Minibinder design against a Parcubacteria dihydrofolate reductase

The target was dihydrofolate reductase from the Parcubacteria group, an enzyme that reduces dihydrofolate to tetrahydrofolate. The binding site lay mainly along one of its β-strands, the loop that follows it and a neighbouring strand.

Target sequence: MPIEIIAAVADGGAIGHKGRMPWDRIPRDLTHFKEITMGQTIVMGYTTLVSIGRELSGRNVLALTRDPSKLASFPWCKATTKDVILEMAKTERIIIAGGEATYLEFLRYATIAHITRIRKYFAGDTYFPELPLSEWHLESSQFWDKGDKNPYPIEFETWFRRRNLHEENATI

Starting minibinder, 70 residues: MARRRRTYRQYRLSVEARGPDGETAVLRFDREREFSTLEEAREGREEILRAAYEAGYPSDLIPVTIERLR

Folding the sequences together gives this model.
Amino acid sequence: MPIEIIAAVADGGAIGHKGRMPWDRIPRDLTHFKEITMGQTIVMGYTTLVSIGRELSGRNVLALTRDPSKLASFPWCKATTKDVILEMAKTERIIIAGGEATYLEFLRYATIAHITRIRKYFAGDTYFPELPLSEWHLESSQFWDKGDKNPYPIEFETWFRRRNLHEENATI
Amino acid sequence: MARRRRTYRQYRLSVEARGPDGETAVLRFDREREFSTLEEAREGREEILRAAYEAGYPSDLIPVTIERLR
Repeated sequence: MPIEIIAAVADGGAIGHKGRMPWDRIPRDLTHFKEITMGQTIVMGYTTLVSIGRELSGRNVLALTRDPSKLASFPWCKATTKDVILEMAKTERIIIAGGEATYLEFLRYATIAHITRIRKYFAGDTYFPELPLSEWHLESSQFWDKGDKNPYPIEFETWFRRRNLHEENATI
Repeated sequence: MARRRRTYRQYRLSVEARGPDGETAVLRFDREREFSTLEEAREGREEILRAAYEAGYPSDLIPVTIERLR
């Protein structure tokens, strides 16, 4: 199982604004994130690590940085690089959790994307790179209208990379 | 003009509704439908959501799932 992506994306594509998520806390999405990532290796950029600001228990958190001293305030987190992650992905599931630069760096290697659509526009300064529809198909979507656990309508989408006939002999 | 090939169903829409106290609710709409395209499945979702709103169901009791069929 190679590399997977997990992201929460507003209408218009925003994923961040001034180093923070643009939207208010969404408990249903936090639970969904935990369910997808529990027991897994998660890779993120330094800005995303700072934005989360706490240990994600039960997950192996790796930060993309060439300067491990930046992680002094995050003792649960280890520094890594792209090449190390690509080697690890040969034998284990790796989940890329943002931000924008990290998604851009790993998208071409990913085969599954877990996208939460937050069905409201928010202004942002960082954006999720669109999944090219020629290369990806929607496997499933679960819609929740706004309620106590999500102050906006949301969708949990699972996207699979389309199999290429000359690369793999996939049957569908 | 018309679609030349709709006959192959590709998406299933399903609903897991509960009553106001968390128990299984009596639904007045189909819980499961199949469609040829994602766009058609999304239109079916809008129909279900509209029917649920008109029937007074709380929004967080009606998650609607679309999934790709084999």

All structures and effects on binding were computed predictions, presumably reasonable but never measured.

In the starting model, the binder's third strand paired with the target's strand, with backbone hydrogen bonds from binder Val64, Ile66 and Arg68 to target Phe143, Ser141 and Glu139, respectively. From the binder's second helix, Leu38 rested on target Leu138, while Arg45 and Leu49 lay against target Phe143. Arg45 also formed a salt bridge with target Glu155. Each candidate was made by mutating the best binder so far, called the baseline, and was compared with it.

Candidate 1. Taken alone, the isoleucine 66 to glutamine variant was predicted to bind far less tightly than the baseline. Ile66 had sat in the middle of the binder's pairing strand, its backbone bonded to target Ser141. The variant could not be placed reliably on the target, so its contacts were unknown. Glutamine has the same backbone groups, which suggested that isoleucine's hydrophobic, β-branched side chain had helped hold the strand in shape.

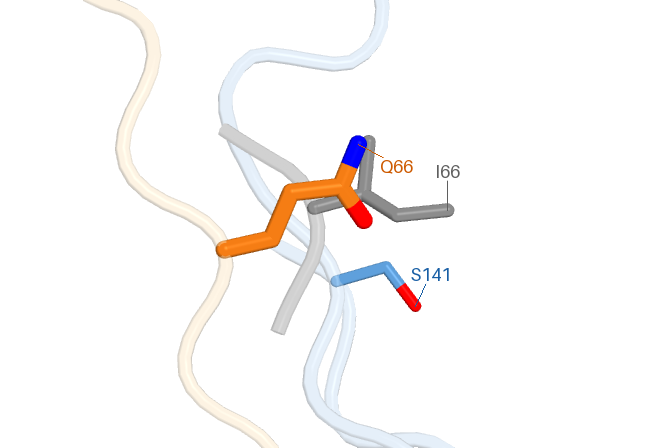
Isoleucine 66 to glutamine, laid onto the baseline's pose near target Ser141, with the old side chain gray, the new one orange and the target blue. These views use one predicted model apiece and draw its polar contacts as dashes; the text goes by what most predictions agree on, which may be fewer bonds.

Candidate 2. The prediction for glutamate 34 to tyrosine with proline 63 to leucine was a probable gain in affinity. Position 34, on the binder's second strand, had no lasting target contact in either form. On the third strand, Leu63 lay against target Gln142 and Trp144, as proline had. Binder Tyr53 gained a hydrogen bond to target Asp145, and binder Arg42 came near the like-charged target Arg119. Leucine generally suits a strand better than proline, although neither mutation was tested alone. Both were carried forward.

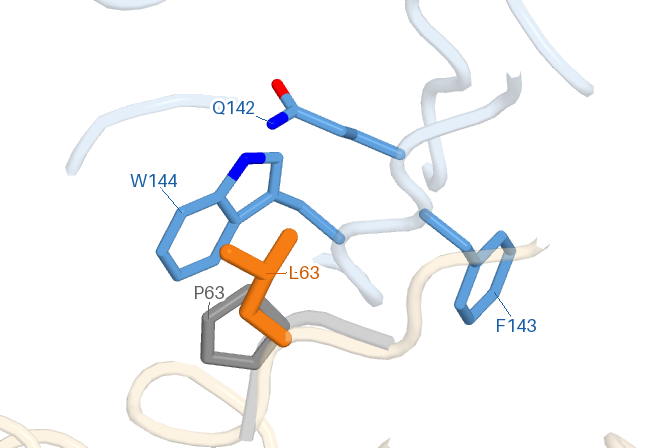
Proline 63 to leucine, with target Gln142, Phe143 and Trp144.

Candidate 3. For the leucine 38 to arginine variant, the predicted strength of binding shrank. Arginine still reached from the second helix to target Leu138, but it put a charged group where two leucines had met. That probably made a poorer hydrophobic match, and Leu38 was retained.

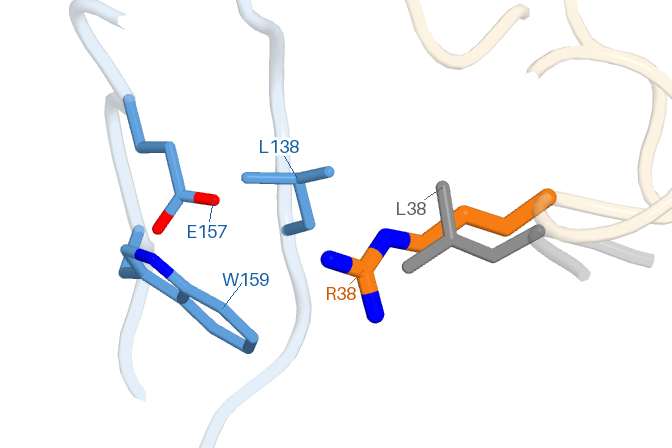
Leucine 38 to arginine, with target Leu138, Glu157 and Trp159.

Candidate 4. The binder carrying glutamate 67 to lysine outperformed the baseline in modelled binding. Glu67, on the pairing strand, had only grazed target Glu139 and Ser140, whereas Lys67 formed a salt bridge with Glu139. Turning a like charge into an opposite one was the likely benefit. Elsewhere, binder Ser59 replaced Tyr53 as the hydrogen-bond partner of target Asp145. One like-charge pairing disappeared (binder Asp60 with target Asp148) and another appeared (binder Arg68 with target Arg162). Lys67 joined the baseline.

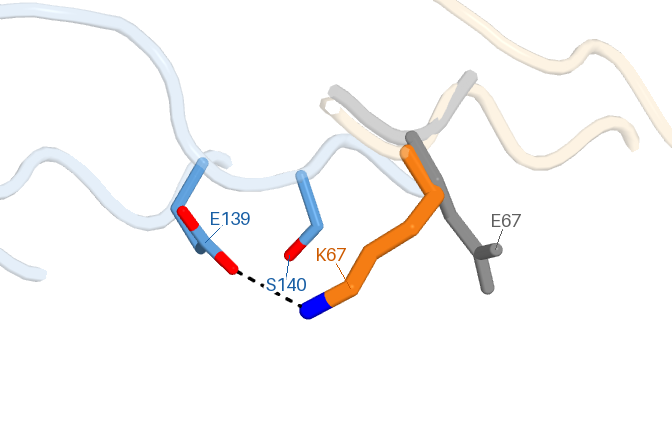
Glutamate 67 to lysine, with target Glu139 and Ser140.

Candidate 5. With leucine 63 to glutamine, the binder was predicted to hold the target less firmly. Both side chains lay against target Gln142 and Trp144, so the contact partners alone did not explain the loss. A polar amide was plausibly a poorer neighbour than leucine for the tryptophan ring. Leu63 stayed.

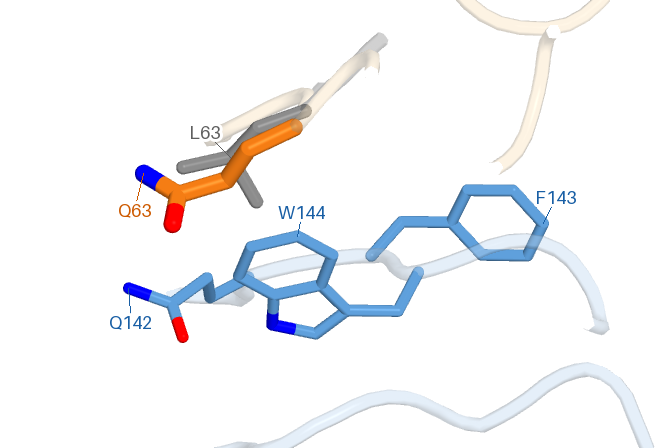
Leucine 63 to glutamine, with target Gln142, Phe143 and Trp144.

Candidate 6. The binder with threonine 65 to tyrosine and isoleucine 66 to tyrosine was expected to bind far less avidly than the baseline. Tyr65 leaned on target Gln142, which threonine had only brushed. Tyr66 kept the backbone bond to target Ser141, pressed against that residue and target Leu138, and hydrogen-bonded to target Glu155. However, the binder shifted, its Arg18 left target Trp144, and its bonds to the target loop were rearranged. The two bulky rings may have won their contacts at the expense of the overall fit. Neither was kept.

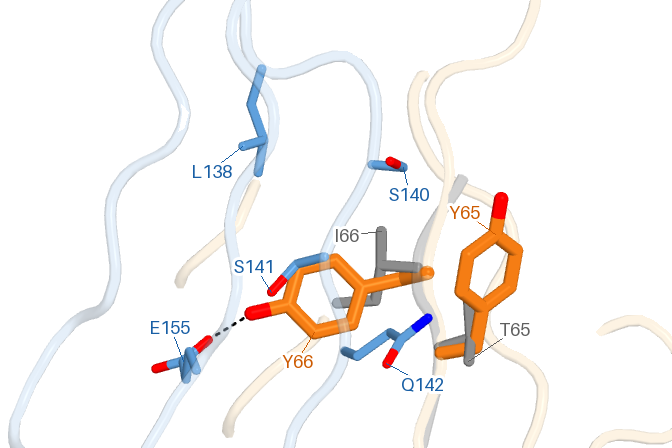
Threonine 65 and isoleucine 66 to tyrosine, with target Leu138, Ser140, Ser141, Gln142 and Glu155.

Candidate 7. Taken together, tyrosine 11 to tryptophan and arginine 42 to tyrosine were predicted to give tighter binding than the baseline. On the first strand, Trp11 settled against target Leu138, which tyrosine had scarcely reached. On the second helix, Arg42's salt bridge to target Glu157 was lost, and Tyr42 made only glancing contacts. Binder Tyr53 took back the bond to target Asp145 from Ser59, while binder Arg18 and Arg68 came away from target Trp144 and Leu138, respectively. Better hydrophobic cover of Leu138 may have outweighed the losses, but the mutations were not separated. Both were carried forward.

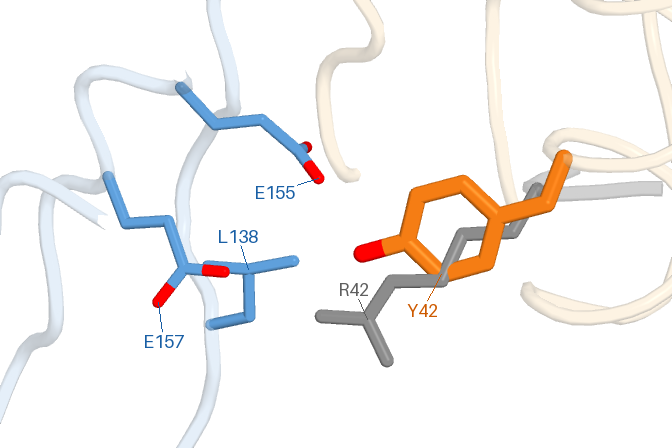
Arginine 42 to tyrosine, with target Leu138, Glu155 and Glu157.

Candidate 8. The prediction for valine 64 to histidine with isoleucine 66 to tyrosine was a probable loss in affinity. His64 and Tyr66 kept their backbone bonds to target Phe143 and Ser141 and added packing against those residues. Meanwhile, binder Leu38 lost target Leu138, and binder Arg45 lost both target Phe143 and the salt bridge to target Glu155. The larger strand side chains seemed to crowd out the helix, and the baseline stood.

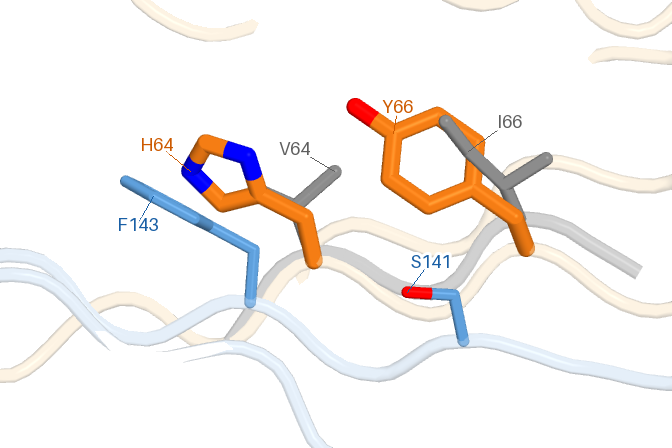
Valine 64 to histidine and isoleucine 66 to tyrosine, with target Ser141 and Phe143.

Candidate 9. For the variant with glutamine 10 to lysine and isoleucine 62 to threonine, the predicted strength of binding stayed about the same. Position 10, on the first strand, made no stable target contact, and position 62, on the third, only skimmed target Phe143 and Trp144 before and after. Binder Tyr53 lost its bond to target Asp145 at no evident cost. The mutations were not adopted.

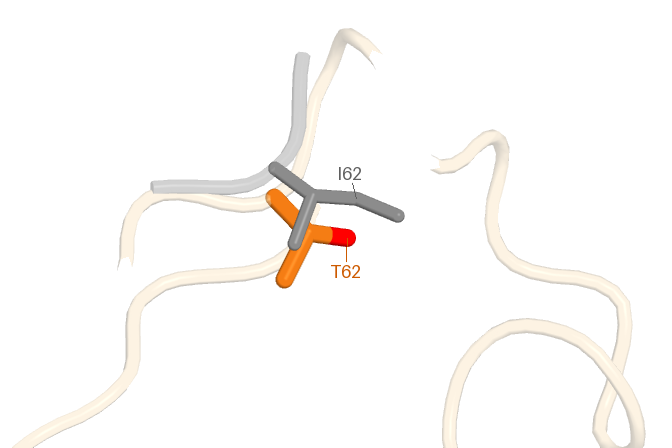
Isoleucine 62 to threonine, with no target residue near enough to draw.

Candidate 10. The binder carrying arginine 9 to alanine and isoleucine 62 to threonine roughly matched the baseline in modelled binding. Neither residue at loop position 9 engaged the target consistently. Thr62 again stayed at the fringe of target Phe143 and Trp144, and binder Tyr53 again lost its hydrogen bond. The mutated side chains appeared to contribute little, and the baseline was unchanged.

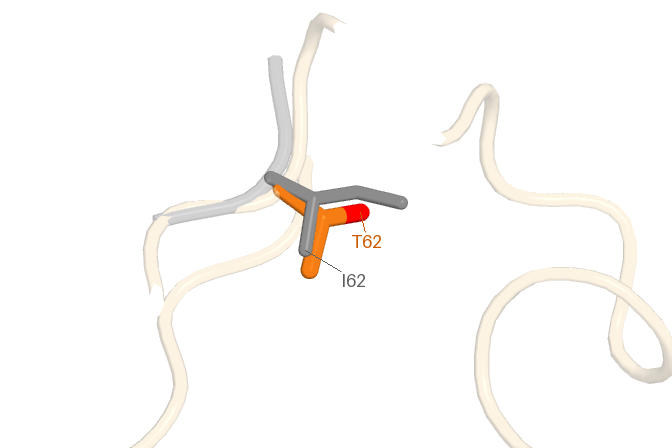
Isoleucine 62 to threonine, with no target residue within drawing range.

Candidate 11. With alanine 2 to lysine and serine 59 to arginine, the binder was predicted to hold the target about as firmly. Position 2, near the chain's start, had no regular target partner either way. In the loop before the pairing strand, Ser59's hydrogen bond to the backbone of target Lys146 gave way to a salt bridge from Arg59 to target Asp145. This looked like an even exchange, and neither mutation was kept.

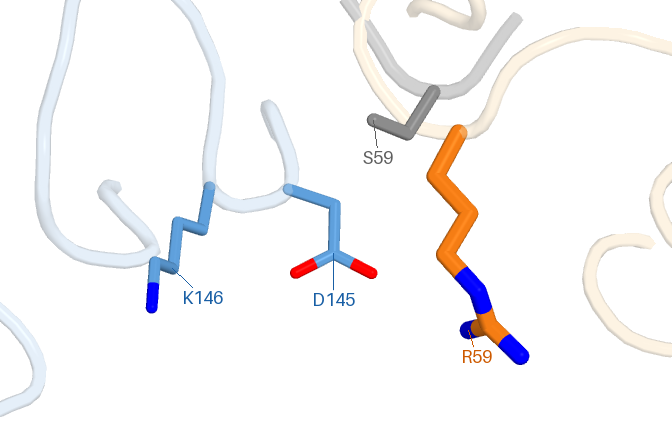
Serine 59 to arginine, with target Asp145 and Lys146.

Candidate 12. The binder with glutamate 46 to arginine and serine 59 to arginine was expected to bind about as avidly as the baseline. Arg59 gave up serine's bond to target Lys146 to lie against target Asp145 and form a salt bridge with it. Position 46, on the second helix, found no steady partner with either charge, which may be why this reversal brought no gain like that at position 67. The baseline remained.

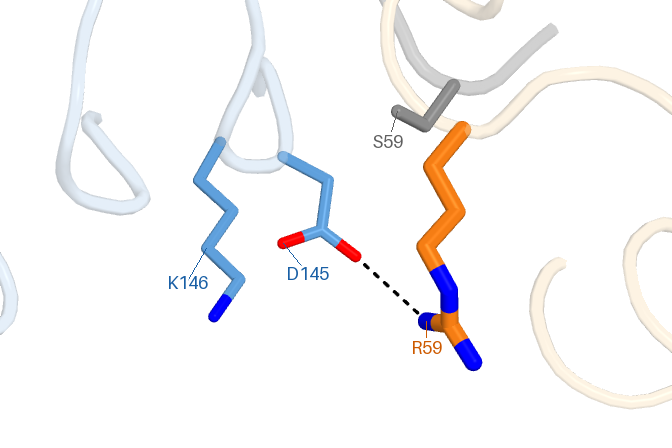
Serine 59 to arginine, beside target Asp145 and Lys146.

Candidate 13. Taken together, aspartate 60 to asparagine and lysine 67 to phenylalanine were predicted to give weaker binding than the baseline. Asp60, in the binder's loop, had rested on target Gly147 near the like-charged target Asp148. Asn60 removed that repulsion but only brushed the target loop. Phe67 could not keep the salt bridge to target Glu139, a likely cause of the loss given candidate 4, although Asn60 may have contributed. Both were discarded.

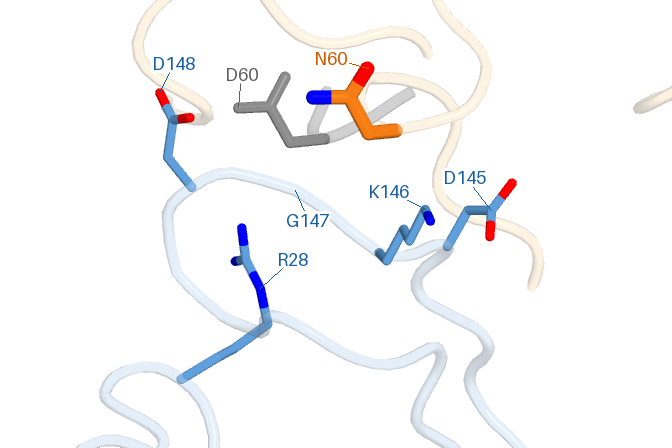
Aspartate 60 to asparagine, with target Arg28, Asp145, Lys146, Gly147 and Asp148.

Candidate 14. The prediction for serine 59 to arginine alone was probably no real difference in affinity. Once more, a salt bridge to target Asp145 replaced the hydrogen bond to the backbone of target Lys146. With no second mutation to mask an effect, this supported the view that the two polar contacts were of similar worth. Ser59 was retained.

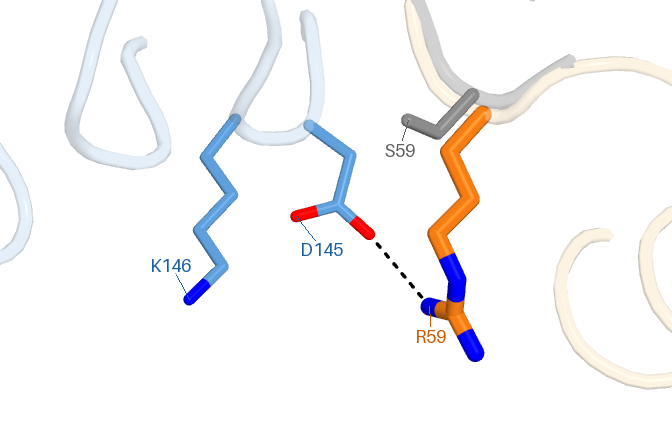
Serine 59 to arginine, near target Asp145 and Lys146.

Candidate 15. For the variant with serine 59 to phenylalanine and arginine 68 to valine, the computed strength of binding fell. Phe59 lay against target Asp145 but lacked serine's hydrogen bond to target Lys146. Val68 kept its packing and backbone bond with target Glu139 and removed the like charge near target Arg162, yet no longer reached target His137. Either lost contact could have accounted for the decline, and neither mutation was kept.

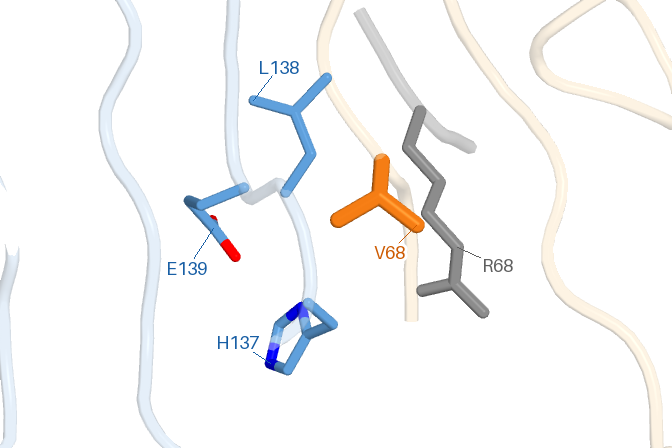
Arginine 68 to valine, with target His137, Leu138 and Glu139.

Candidate 16. The binder carrying valine 26 to alanine and leucine 49 to methionine was about level with the baseline in predicted binding. Loop position 26 had no lasting target contact in either form. On the second helix, Met49 preserved leucine's contact with target Phe143 and also reached target Asp145, whose hydrogen bond passed from binder Tyr53 to Ser59. One hydrophobic side chain apparently stood in for another, and the baseline was left as it was.

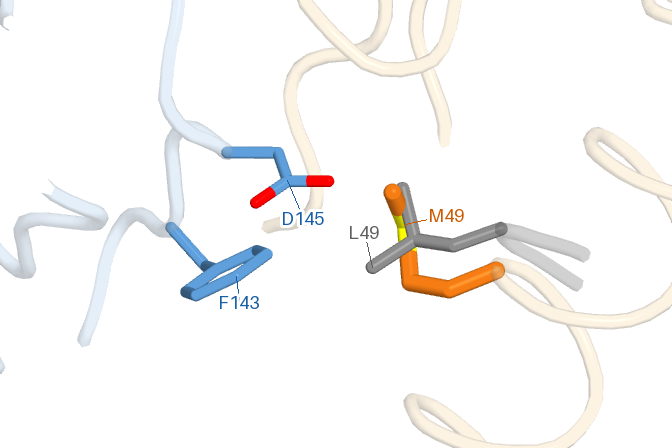
Leucine 49 to methionine, with target Phe143 and Asp145.

Candidate 17. With lysine 67 to arginine and arginine 70 to tyrosine, the modelled binder held the target about as firmly. Both original residues had formed salt bridges with target Glu139, and both bridges disappeared. Arg67 lay against target Ser140, while the terminal Tyr70 found no stable partner. A new hydrogen bond from binder Arg68 to target His137 may have compensated, but the contacts did not fully explain the result. The pair was not adopted.

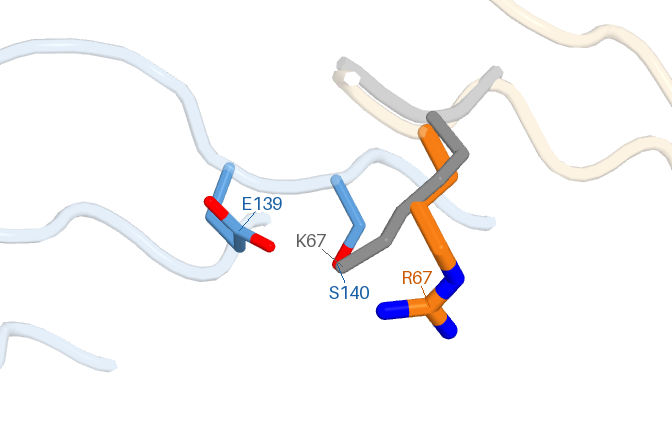
Lysine 67 to arginine, with target Glu139 and Ser140.

Candidate 18. The binder with leucine 38 to glycine and leucine 49 to methionine was expected to bind far less avidly than the baseline. Met49 still met target Phe143, but Gly38 lost contact with target Leu138. Binder Tyr42 moved against that leucine, and binder Arg68 and Arg70 bonded to target His137, without making up the loss. Since Met49 had been tolerated in candidate 16, glycine was the likelier cause: it removes a hydrophobic side chain and tends to destabilise helices. Both mutations were discarded.

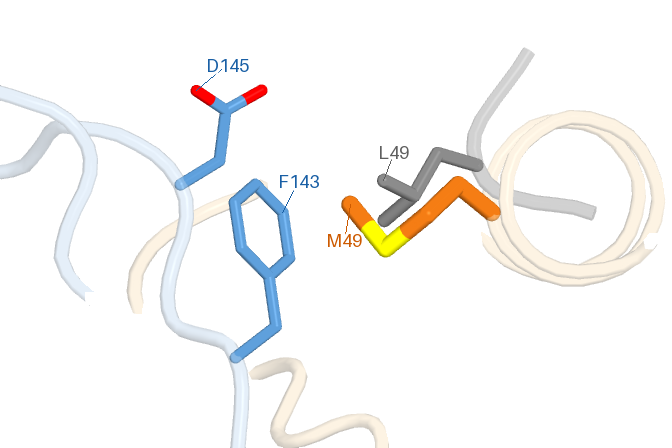
Leucine 49 to methionine, beside target Phe143 and Asp145.

The best design overall was candidate 7, predicted to bind far better than the start. It carried tyrosine 11 to tryptophan, glutamate 34 to tyrosine, arginine 42 to tyrosine, proline 63 to leucine and glutamate 67 to lysine.

Final sequence: MARRRRTYRQWRLSVEARGPDGETAVLRFDRERYFSTLEEAYEGREEILRAAYEAGYPSDLILVTIKRLR

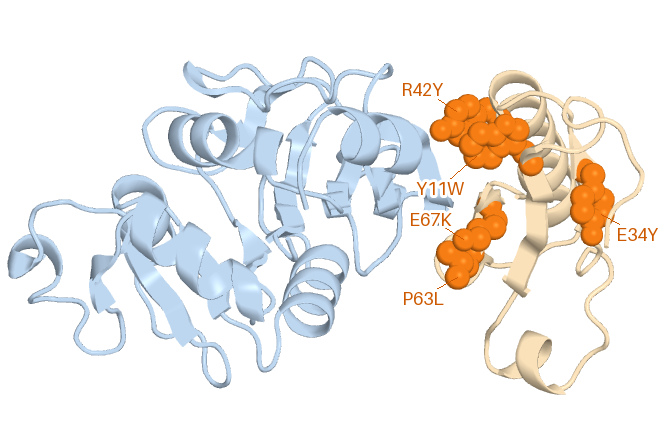
The whole final complex, with the target pale blue, the binder pale orange and the side chains that differ from the start as orange spheres.

For this target, the predictions favored a binder strand paired through positions 64, 66 and 68 with the backbone of target Phe143, Ser141 and Glu139. Along that strand they favored leucine at 63 against target Trp144, β-branched hydrophobic residues at 64 and 66, a positive charge at 67 near target Glu139, and probably the long arginine at 68 for reaching target His137. Beside it, they favored hydrophobic cover of target Leu138 by binder Leu38, probably aided by Trp11, and of target Phe143 by leucine or methionine at 49, with binder Arg45 bridging to target Glu155. Binder position 59 accepted serine or arginine. The changes to avoid, on these predictions, were glutamine at 63 or 66, pairs of bulky rings within 64 to 66, a negative charge at 67, and arginine or, most likely, glycine at 38.